# A nanobody against the strands of a PaaI family thioesterase

A phenylalanine sat on a strand of the target, a bacterial PaaI family thioesterase, its aromatic ring standing out in a site made mostly of charged and polar residues. The starting nanobody met it with both CDR2 and CDR3.

Target sequence: MTVQGGDVQKTHLCVSAEFVGQVERIESGKSSRVSLTVNSKMRVDEKGLAHGGFAFGLADYAAMVAVNDPYVVLLSSQARFLKPVIVGDRLEAQAEVTDEEGKKRKVHCEVFNQDRQKVFEGEFLCLVLTQHLLDKRID

Starting nanobody: EVQLVESGGGLVQPGGSLTLSCAASGFTFSIASMAWYRQAPGKKRELVAFIYPSGDTYYMDSVKGRFTISRDNAKNSVYLQMNSLRAEDTAVYYCAADRRGEEDPSWGQGTLVTVSS

Structure prediction before any mutation:
């Protein structure tokens, strides 16, 4: 019997998996893996090149679920777009939490296509709040 | 300087086993995805096995159940355990690293595996 570490997703529960991907595995506070098949709604032209925002969106989603806190928010990111992505590609994001300081989390995420070529790489600085961002008017 | 040094190749009979090792230096190993590729004479280099920093793995179909990739971050090393070897596994095996900040893999020099009676 193969046993994998996997936690229940606690954040970003309402975002569309069609556009940001399907969560495959979460180890809360440590890592995540998220997959996305690039569909025709993501293309920028008739040759089927995908808008870079979808690789970014997949990676950001992976970073948020790697932290996996109900009140995680993104503060900033740095992104590198390394190889073209096209309709039909099967992308897989691997996110790793690389630093934790107080409420802040740094997450490194890499995205690979079906041939295991790296197409995207990003750093995500996240903040874990004590309550929902939209509820901050308390007191 | 990035270096990837493979070892453990050799001559083995069909059905036999072999363990390949790759020692890495010159980069932060613990956050790099690592892989083994192979290239048989007259064929293109192909991905054999891939391992994420998390330990999650991917295998080509023809080696699933026979080969196991693993990593030891304390030793900056990646391994390929090859069991139930077949003649078609004969190839030069290359260690590869997908390093942070780099778009293409770094490659080792390769180690020859020959499966023959």
């Amino acid at each position: 019997m193969t046993v994998q570490g996997g936690d229940v997703q606690k954040t970003h529960l309402c975002v569309s998996a069609e556009f940001v991907g399907q969560v495959e595995r979460i180890e809360s506070g440590k890592s995540s893996r998220v997959s996305l098949t690039v569909n025709s709604k993501m293309r920028v032209d008739e040759k089927g090149l995908a808008h870079g925002g979808f690789a970014f969106g997949l990676a950001d989603y992976a970073a948020m679920v790697a932290v996996n806190d109900p009140y995680v928010v993104l503060l900033s990111s740095q992104a590198r777009f390394l190889k073209p992505v096209i309709v039909g590609d099967r992308l897989e994001a691997q996110a790793e939490v690389t630093d934790e300081e107080g409420k802040k989390r740094k997450v490194h995420c890499e995205v690979f296509n079906q041939d295991r070529q790296k197409v995207f790489e990003g750093e995500f600085l996240c903040l874990v709040l004590t309550q929902h961002l939209l509820d901050k008017r308390i007191d | 300087e990035v270096q990837l040094v493979e070892s453990g190749g050799g001559l083995v009979q069909p059905g036999g086993s072999l363990t390949l090792s790759c020692a890495a230096s010159g980069f932060t190993f613990s956050i790099a995805s690592m892989a083994w590729y192979r290239q048989a004479p007259g064929k293109k280099r192909e991905l054999v096995a891939f391992i994420y920093p998390s330990g999650d793995t991917y295998y080509m179909d023809s080696v699933k159940g026979r080969f196991t990739i693993s990593r030891d971050n304390a030793k900056n090393s990646v391994y390929l355990q090859m069991n139930s070897l077949r003649a078609e596994d004969t190839a030069v095996y290359y260690c590869a690293a997908d390093r942070r900040g780099e778009e293409d893999p770094s490659w080792g020099q390769g180690t020859l595996v020959t499966v023959s009676s």

All structures and outcomes here were computed, and none has been tested by experiment. Numbering runs sequentially along each chain rather than by an antibody scheme. Every swap was made in the nanobody, and each candidate was compared with the working design, the best one up to that point.

## CDR2 and the far end of CDR3

The first candidate, Y52F/D56I, changed CDR2. Tyr52 lay against the target's Arg33, Glu92, Gln94 and Phe112 and hydrogen-bonded to Glu92 and Arg116, while Asp56 formed salt bridges with the target's Arg25 and Arg33. Checked in silico, the pair looked like a major downgrade. The model could no longer place the nanobody reliably. Losing the hydroxyl and the carboxylate probably left charged target groups without partners, though the swaps could not be judged separately.

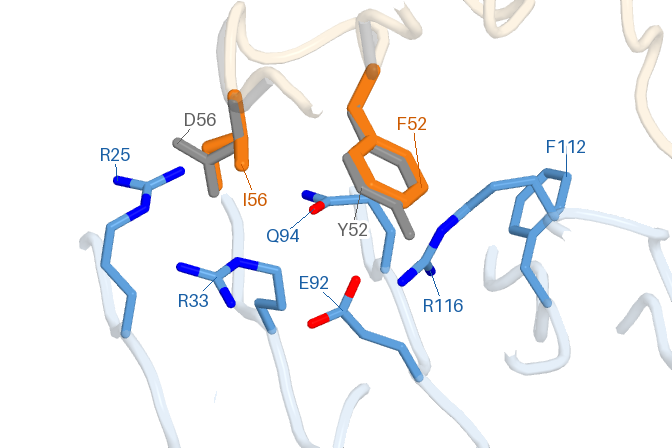
Y52F/D56I laid onto the earlier pose, with old side chains in gray, new ones in orange, and target residues including Arg25, Arg33, Glu92 and Arg116 in blue. These views use one predicted model apiece and draw its polar contacts as dashes; the description keeps to bonds found in a majority of the models.

Next came T57A/E103P. Thr57 in CDR2 had no consistent partner, while Glu103 in CDR3 rested on the target's Leu82 and made a backbone hydrogen bond to Lys83. In this variant, the predicted hold on the target was much stronger, and it became the working design. Pro103 kept the same contacts and Ala57 made no steady ones, but in CDR1, Ile31 now reached the target's His108 and Ser33 its Phe112. The nanobody may have seated more closely, through either swap or both.

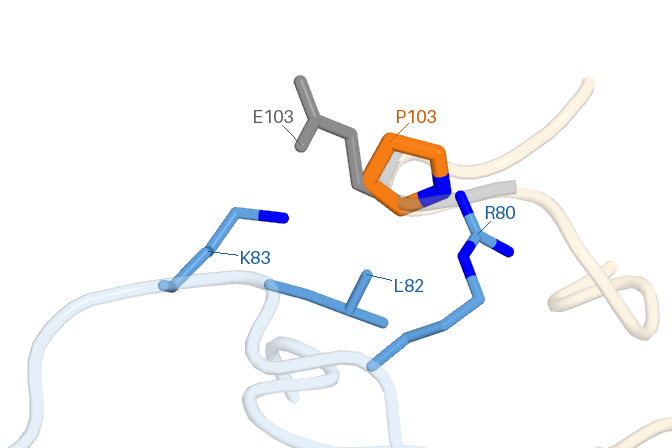
E103P beside the target's Arg80, Leu82 and Lys83.

Y52N put a short amide in place of the CDR2 tyrosine, which now leaned on the target's Arg33, Gln94 and Phe112 and still bonded to Glu92 and Arg116. The computed binding outlook was strongly negative. No trustworthy pose emerged. Asparagine can form hydrogen bonds, but it presumably lacked the reach and the broad face of the ring.

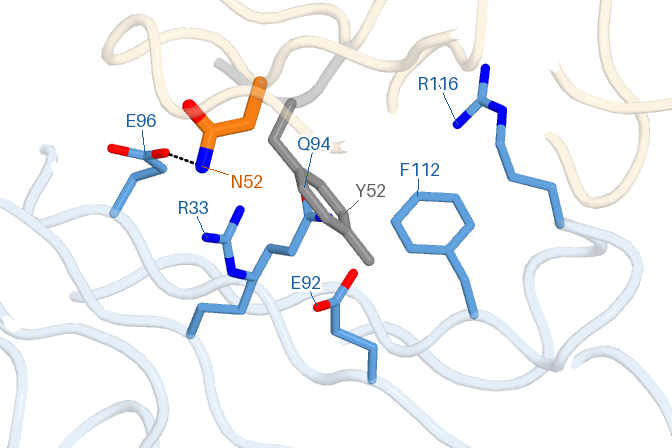
Y52N among the target's Arg33, Glu92, Gln94, Phe112 and Arg116.

Y52L offered a branched hydrocarbon to the same target residues. Modelled this way, the nanobody looked like a far poorer binder. Again it found no dependable placement, which suggested that hydrophobic bulk alone could not stand in for a flat ring with a polar tip.

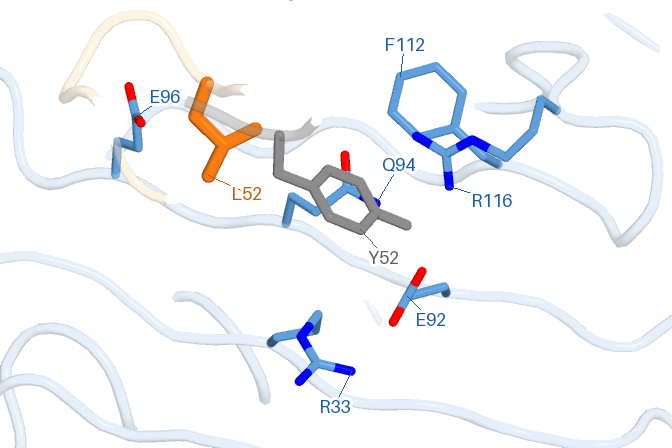
Y52L with the target's Arg33, Glu92, Gln94, Phe112 and Arg116.

Y58E replaced another CDR2 tyrosine, which in the working design lay on the target's Arg116 and hydrogen-bonded to Arg33 and Glu92. The variant's predicted grip was much weaker. Glu58 did form salt bridges with the target's Arg25 and Arg33, but the pose moved. The nanobody's Tyr37 picked up the target's Arg116 as framework Leu47 let go of it, and the CDR1 contacts disappeared. The new charge pairs seem to have come at the cost of a better overall fit.

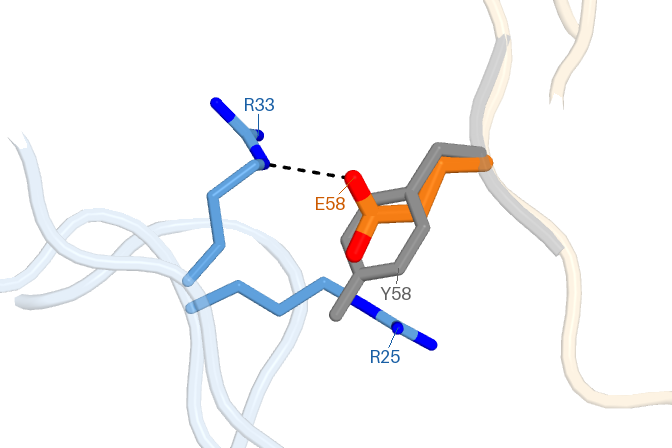
Y58E near the target's Arg25 and Arg33, with the old binder laid onto the new pose.

P53S exchanged the CDR2 proline that sat against the target's Glu96. The binding outlook was predicted to be negative. Ser53 hydrogen-bonded to Glu96, and the nanobody's Arg100 gained a bond to the target's His108, yet Ile31 and Ser33 in CDR1 lost their packing. Proline restricts the backbone, and the loop shape it supported may have been worth more than the added bonds.

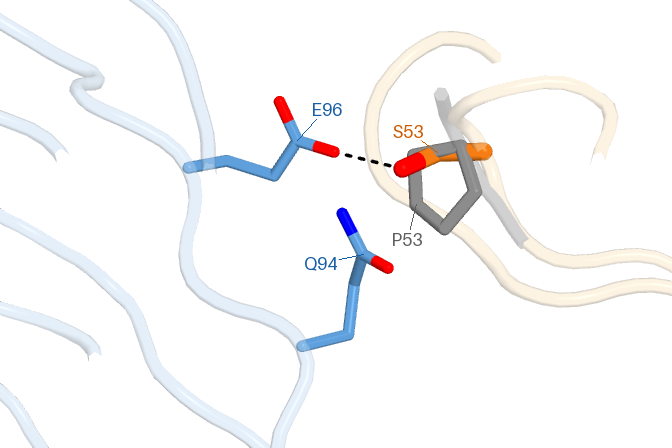
P53S next to the target's Gln94 and Glu96.

## CDR3 and the neighbouring CDR1

P103A returned to the CDR3 position where proline touched the target's Leu82 and bonded through its backbone to Lys83. In silico it looked like an upgrade, and it was carried forward. Alanine made the same contacts, so these did not explain the gain. Possibly a small residue without the ring's constraint let the backbone settle more comfortably.

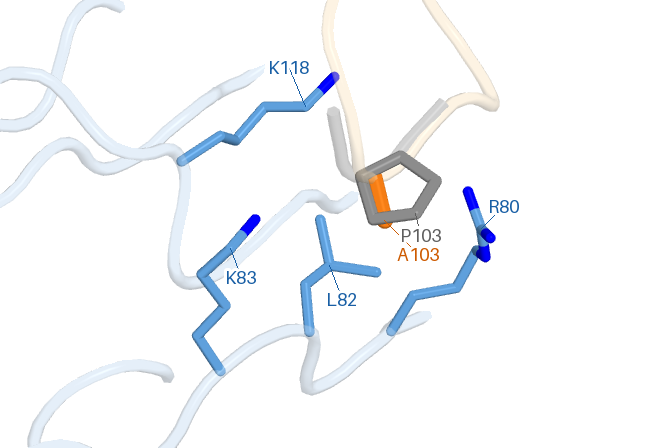
P103A with the target's Arg80, Leu82, Lys83 and Lys118.

R99G removed the side chain of a CDR3 arginine whose contact was a backbone hydrogen bond to the target's Lys118. In this variant, the modelled hold was weaker. Gly99 only grazed the target's Lys118 and Glu121. Despite some new packing elsewhere, the nanobody's Arg100 lost the target's His108 and Glu123, and Ala103 lost its bond to the target's Lys83. Glycine probably loosened a loop whose neighbouring contacts depended on its shape.

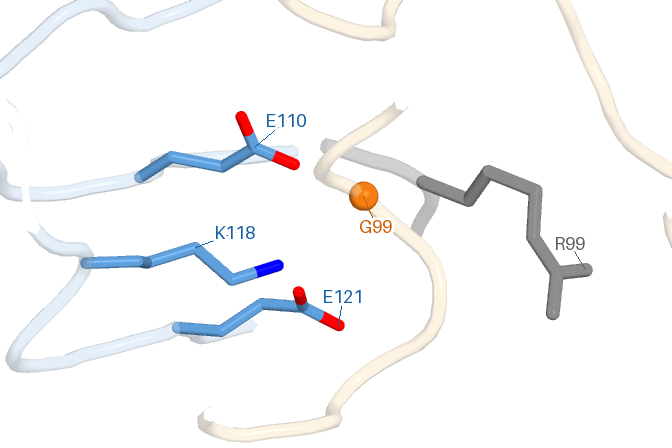
R99G near the target's Glu110, Lys118 and Glu121.

I31L moved the branch point of the CDR1 side chain that leaned on the target's His108. The expected effect on binding was unfavorable. Leu31 found no lasting contact, and the nanobody's Pro53 came away from the target's Glu96. Since leucine and isoleucine are alike in size and greasiness, shape was the likely difference.

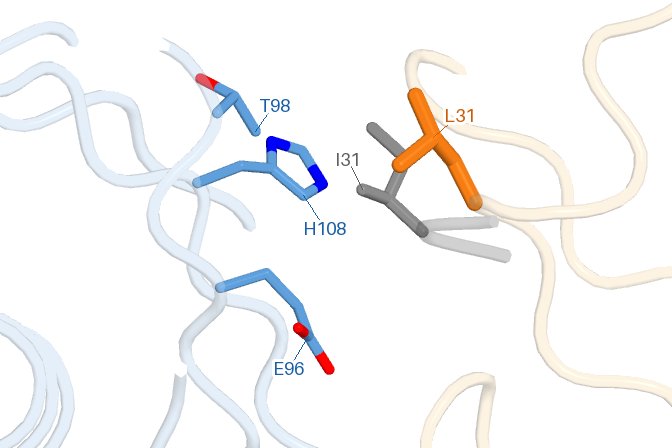
I31L beside the target's Glu96, Thr98 and His108.

D98N turned the CDR3 aspartate lying against the target's Phe112 into its amide. By computation this looked like a better binder, and it became the working design. Asn98 sat on the same ring, with no new contacts to account for the change. A plausible reading is that a neutral amide costs less than a carboxylate to withdraw from water beside an aromatic surface.

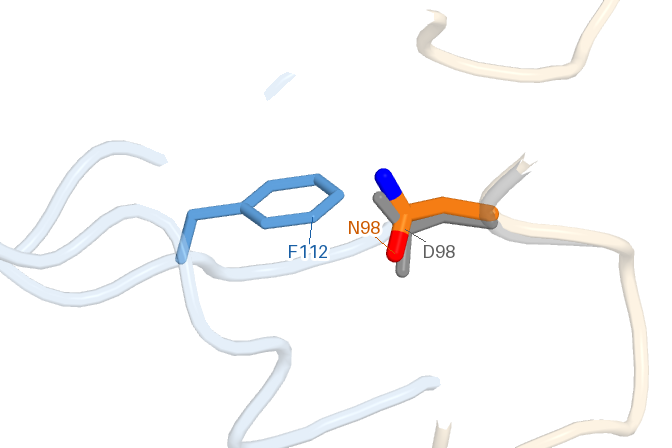
D98N against the target's Phe112.

I31T/N98D put the aspartate back against the target's Phe112 and also replaced Ile31, which by now touched the target's Glu96 as well as His108. This variant's hold was predicted to be far weaker. Asp98 stayed on the ring, but Thr31 had no stable partner, the nanobody's Ser33 left Phe112, and its Arg100 lost the salt bridge to the target's Glu123 while gaining a hydrogen bond to His108. The previous candidate implied a cost for the restored charge, and the smaller, polar threonine may have added to it.

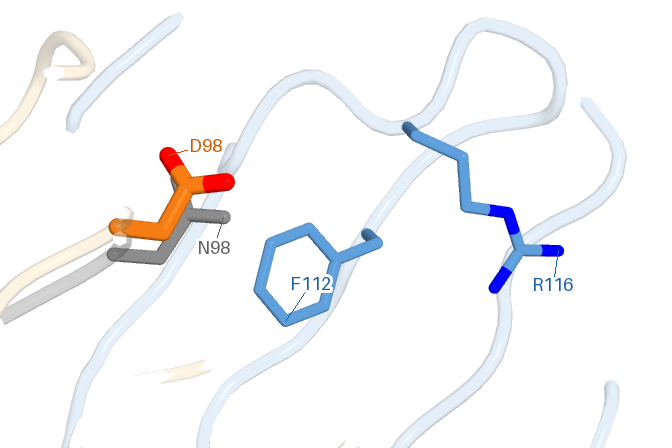
N98D with the target's Phe112 and Arg116.

E102D/A103I shortened one CDR3 side chain and enlarged the next. Glu102 made a backbone hydrogen bond to the target's Lys118, and Ala103 met the target's Leu82 and Lys83. The predicted binding outlook was negative. Asp102 kept its bond, whereas Ile103 stayed on Leu82 but lost the backbone bond to Lys83. A bulky, β-branched residue may have displaced the main chain, although neither swap was tried alone.

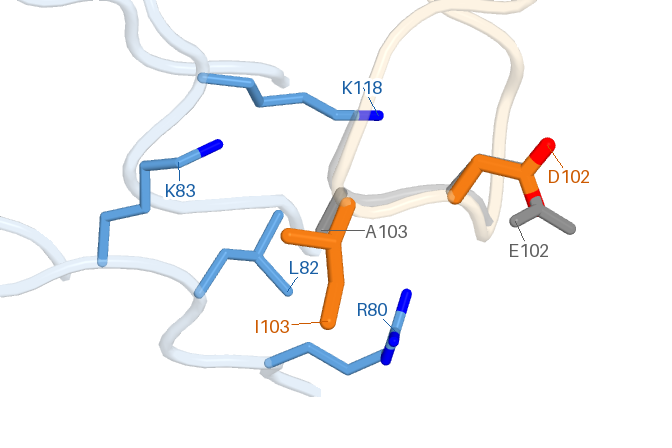
E102D/A103I alongside the target's Arg80, Leu82, Lys83 and Lys118.

## Around the target's Phe112, Lys83 and Lys118

Y52E introduced an acid where the CDR2 tyrosine covered the target's Arg33, Gln94 and Phe112 and linked Glu92 with Arg116. Checked in silico, it looked like a severe downgrade. Glu52 touched and hydrogen-bonded to Gln94, but it sat close to the negative Glu92, and the CDR1 contacts fell away. Repulsion probably compounded the loss of the ring, which the neutral replacements had also tolerated badly.

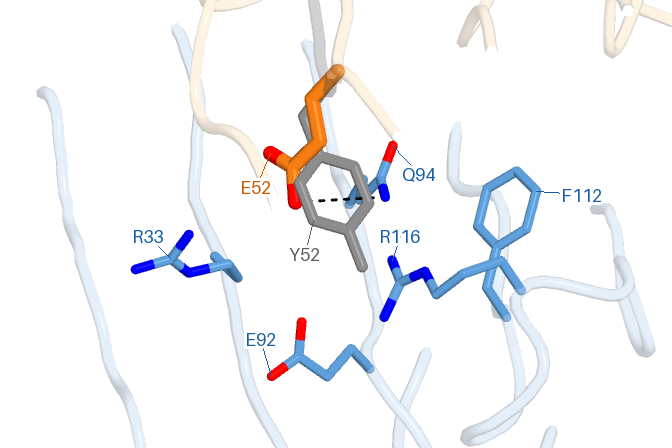
Y52E amid the target's Arg33, Glu92, Gln94, Phe112 and Arg116.

R99G/D104L altered CDR3 where Arg99 bonded through its backbone to the target's Lys118 and Asp104 formed a salt bridge with the target's Lys83. The variant's computed grip was much weaker. Gly99 kept its bond this time, but Leu104 engaged nothing steadily. Along the loop, Asn98 moved from the target's Phe112 to Lys118, Arg100 came off the target's His108, and Glu102 lost its backbone bond. A looser loop and a missing charge pair could both have contributed.

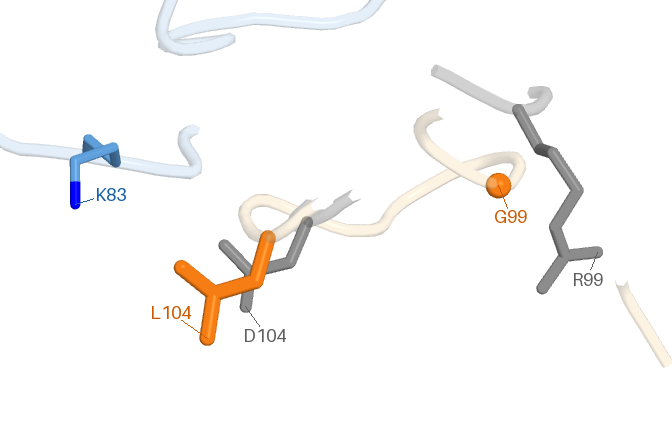
R99G/D104L with the target's Lys83.

E102A trimmed the CDR3 glutamate whose backbone bonded to the target's Lys118. The predicted binding outlook was about neutral, and the working design kept Glu102. Alanine made the same bond, suggesting that this position worked through its main chain and had little need of the acid.

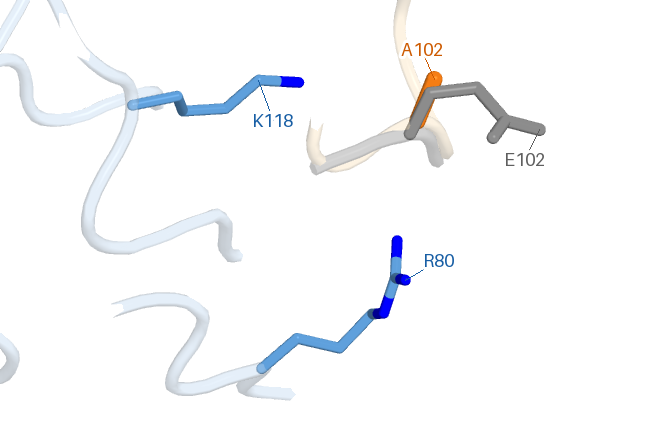
E102A near the target's Arg80 and Lys118.

F50L replaced the CDR2 ring that pressed against the target's Phe112 and Arg116. In the model it looked like a large step down. Leu50 only brushed those residues. The nanobody's Ser33 and Ser54 found hydrogen bonds to the target's Glu110 and Glu96, respectively, but the CDR1 packing was lost. Leucine apparently could not fill the space of the ring, and the new polar contacts did not seem to compensate.

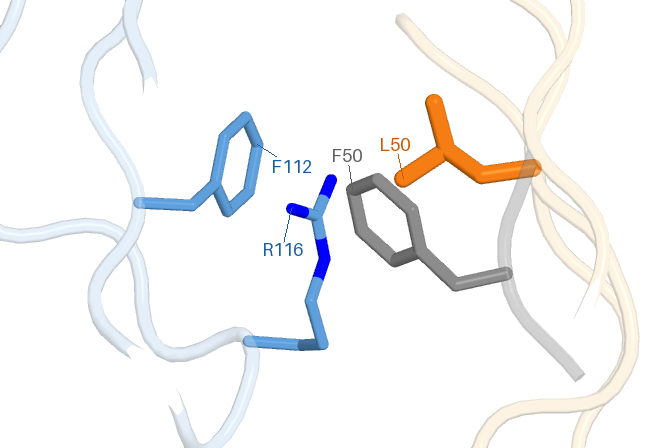
F50L beside the target's Phe112 and Arg116.

## The interface as a whole

The best design was the one reached with D98N, differing from the start by T57A/D98N/E103A. It was predicted to bind far better than the starting nanobody, and its interface was modelled with confidence.

Final nanobody: EVQLVESGGGLVQPGGSLTLSCAASGFTFSIASMAWYRQAPGKKRELVAFIYPSGDAYYMDSVKGRFTISRDNAKNSVYLQMNSLRAEDTAVYYCAANRRGEADPSWGQGTLVTVSS

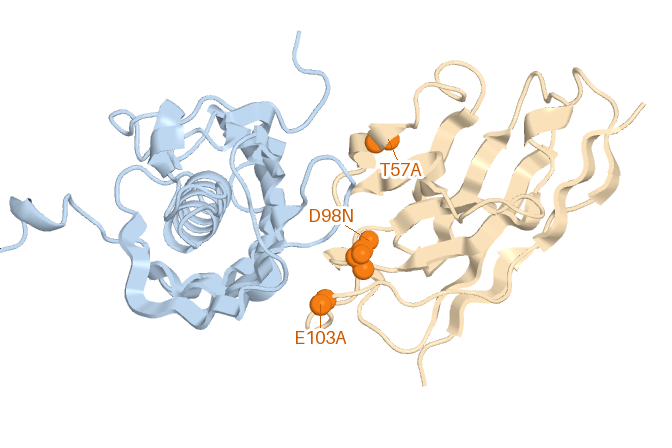
The whole final complex, with the target in pale blue, the nanobody in pale orange, and side chains that differ from the start as orange spheres.

The predictions favored a binder that surrounded the target's Phe112 with uncharged side chains: an aromatic ring at position 50, tyrosine at 52, and asparagine rather than aspartate at 98. Tyr52 supplied both a flat face and a hydroxyl able to bond with the target's Glu92 and Arg116, and every candidate without it fared much worse. Nearby, the nanobody's Ile31, Pro53 and Tyr58 each did better than the alternatives tried, and loss of the CDR1 packing recurred among the poorer candidates.

In CDR3, the models favored a backbone positioned to bond with the target's Lys118, Glu121 and Lys83, with a small alanine at 103 and either glutamate or alanine at 102. The best design also kept salt bridges from Asp56 to the target's Arg25 and Arg33, from Arg100 to its Glu123, and from Asp104 to its Lys83, though no single swap isolated their worth. The predictions argued against glycine at 99, acids at 52, 58 or 98, and giving up well-fitted packing for an extra hydrogen bond or charge pair.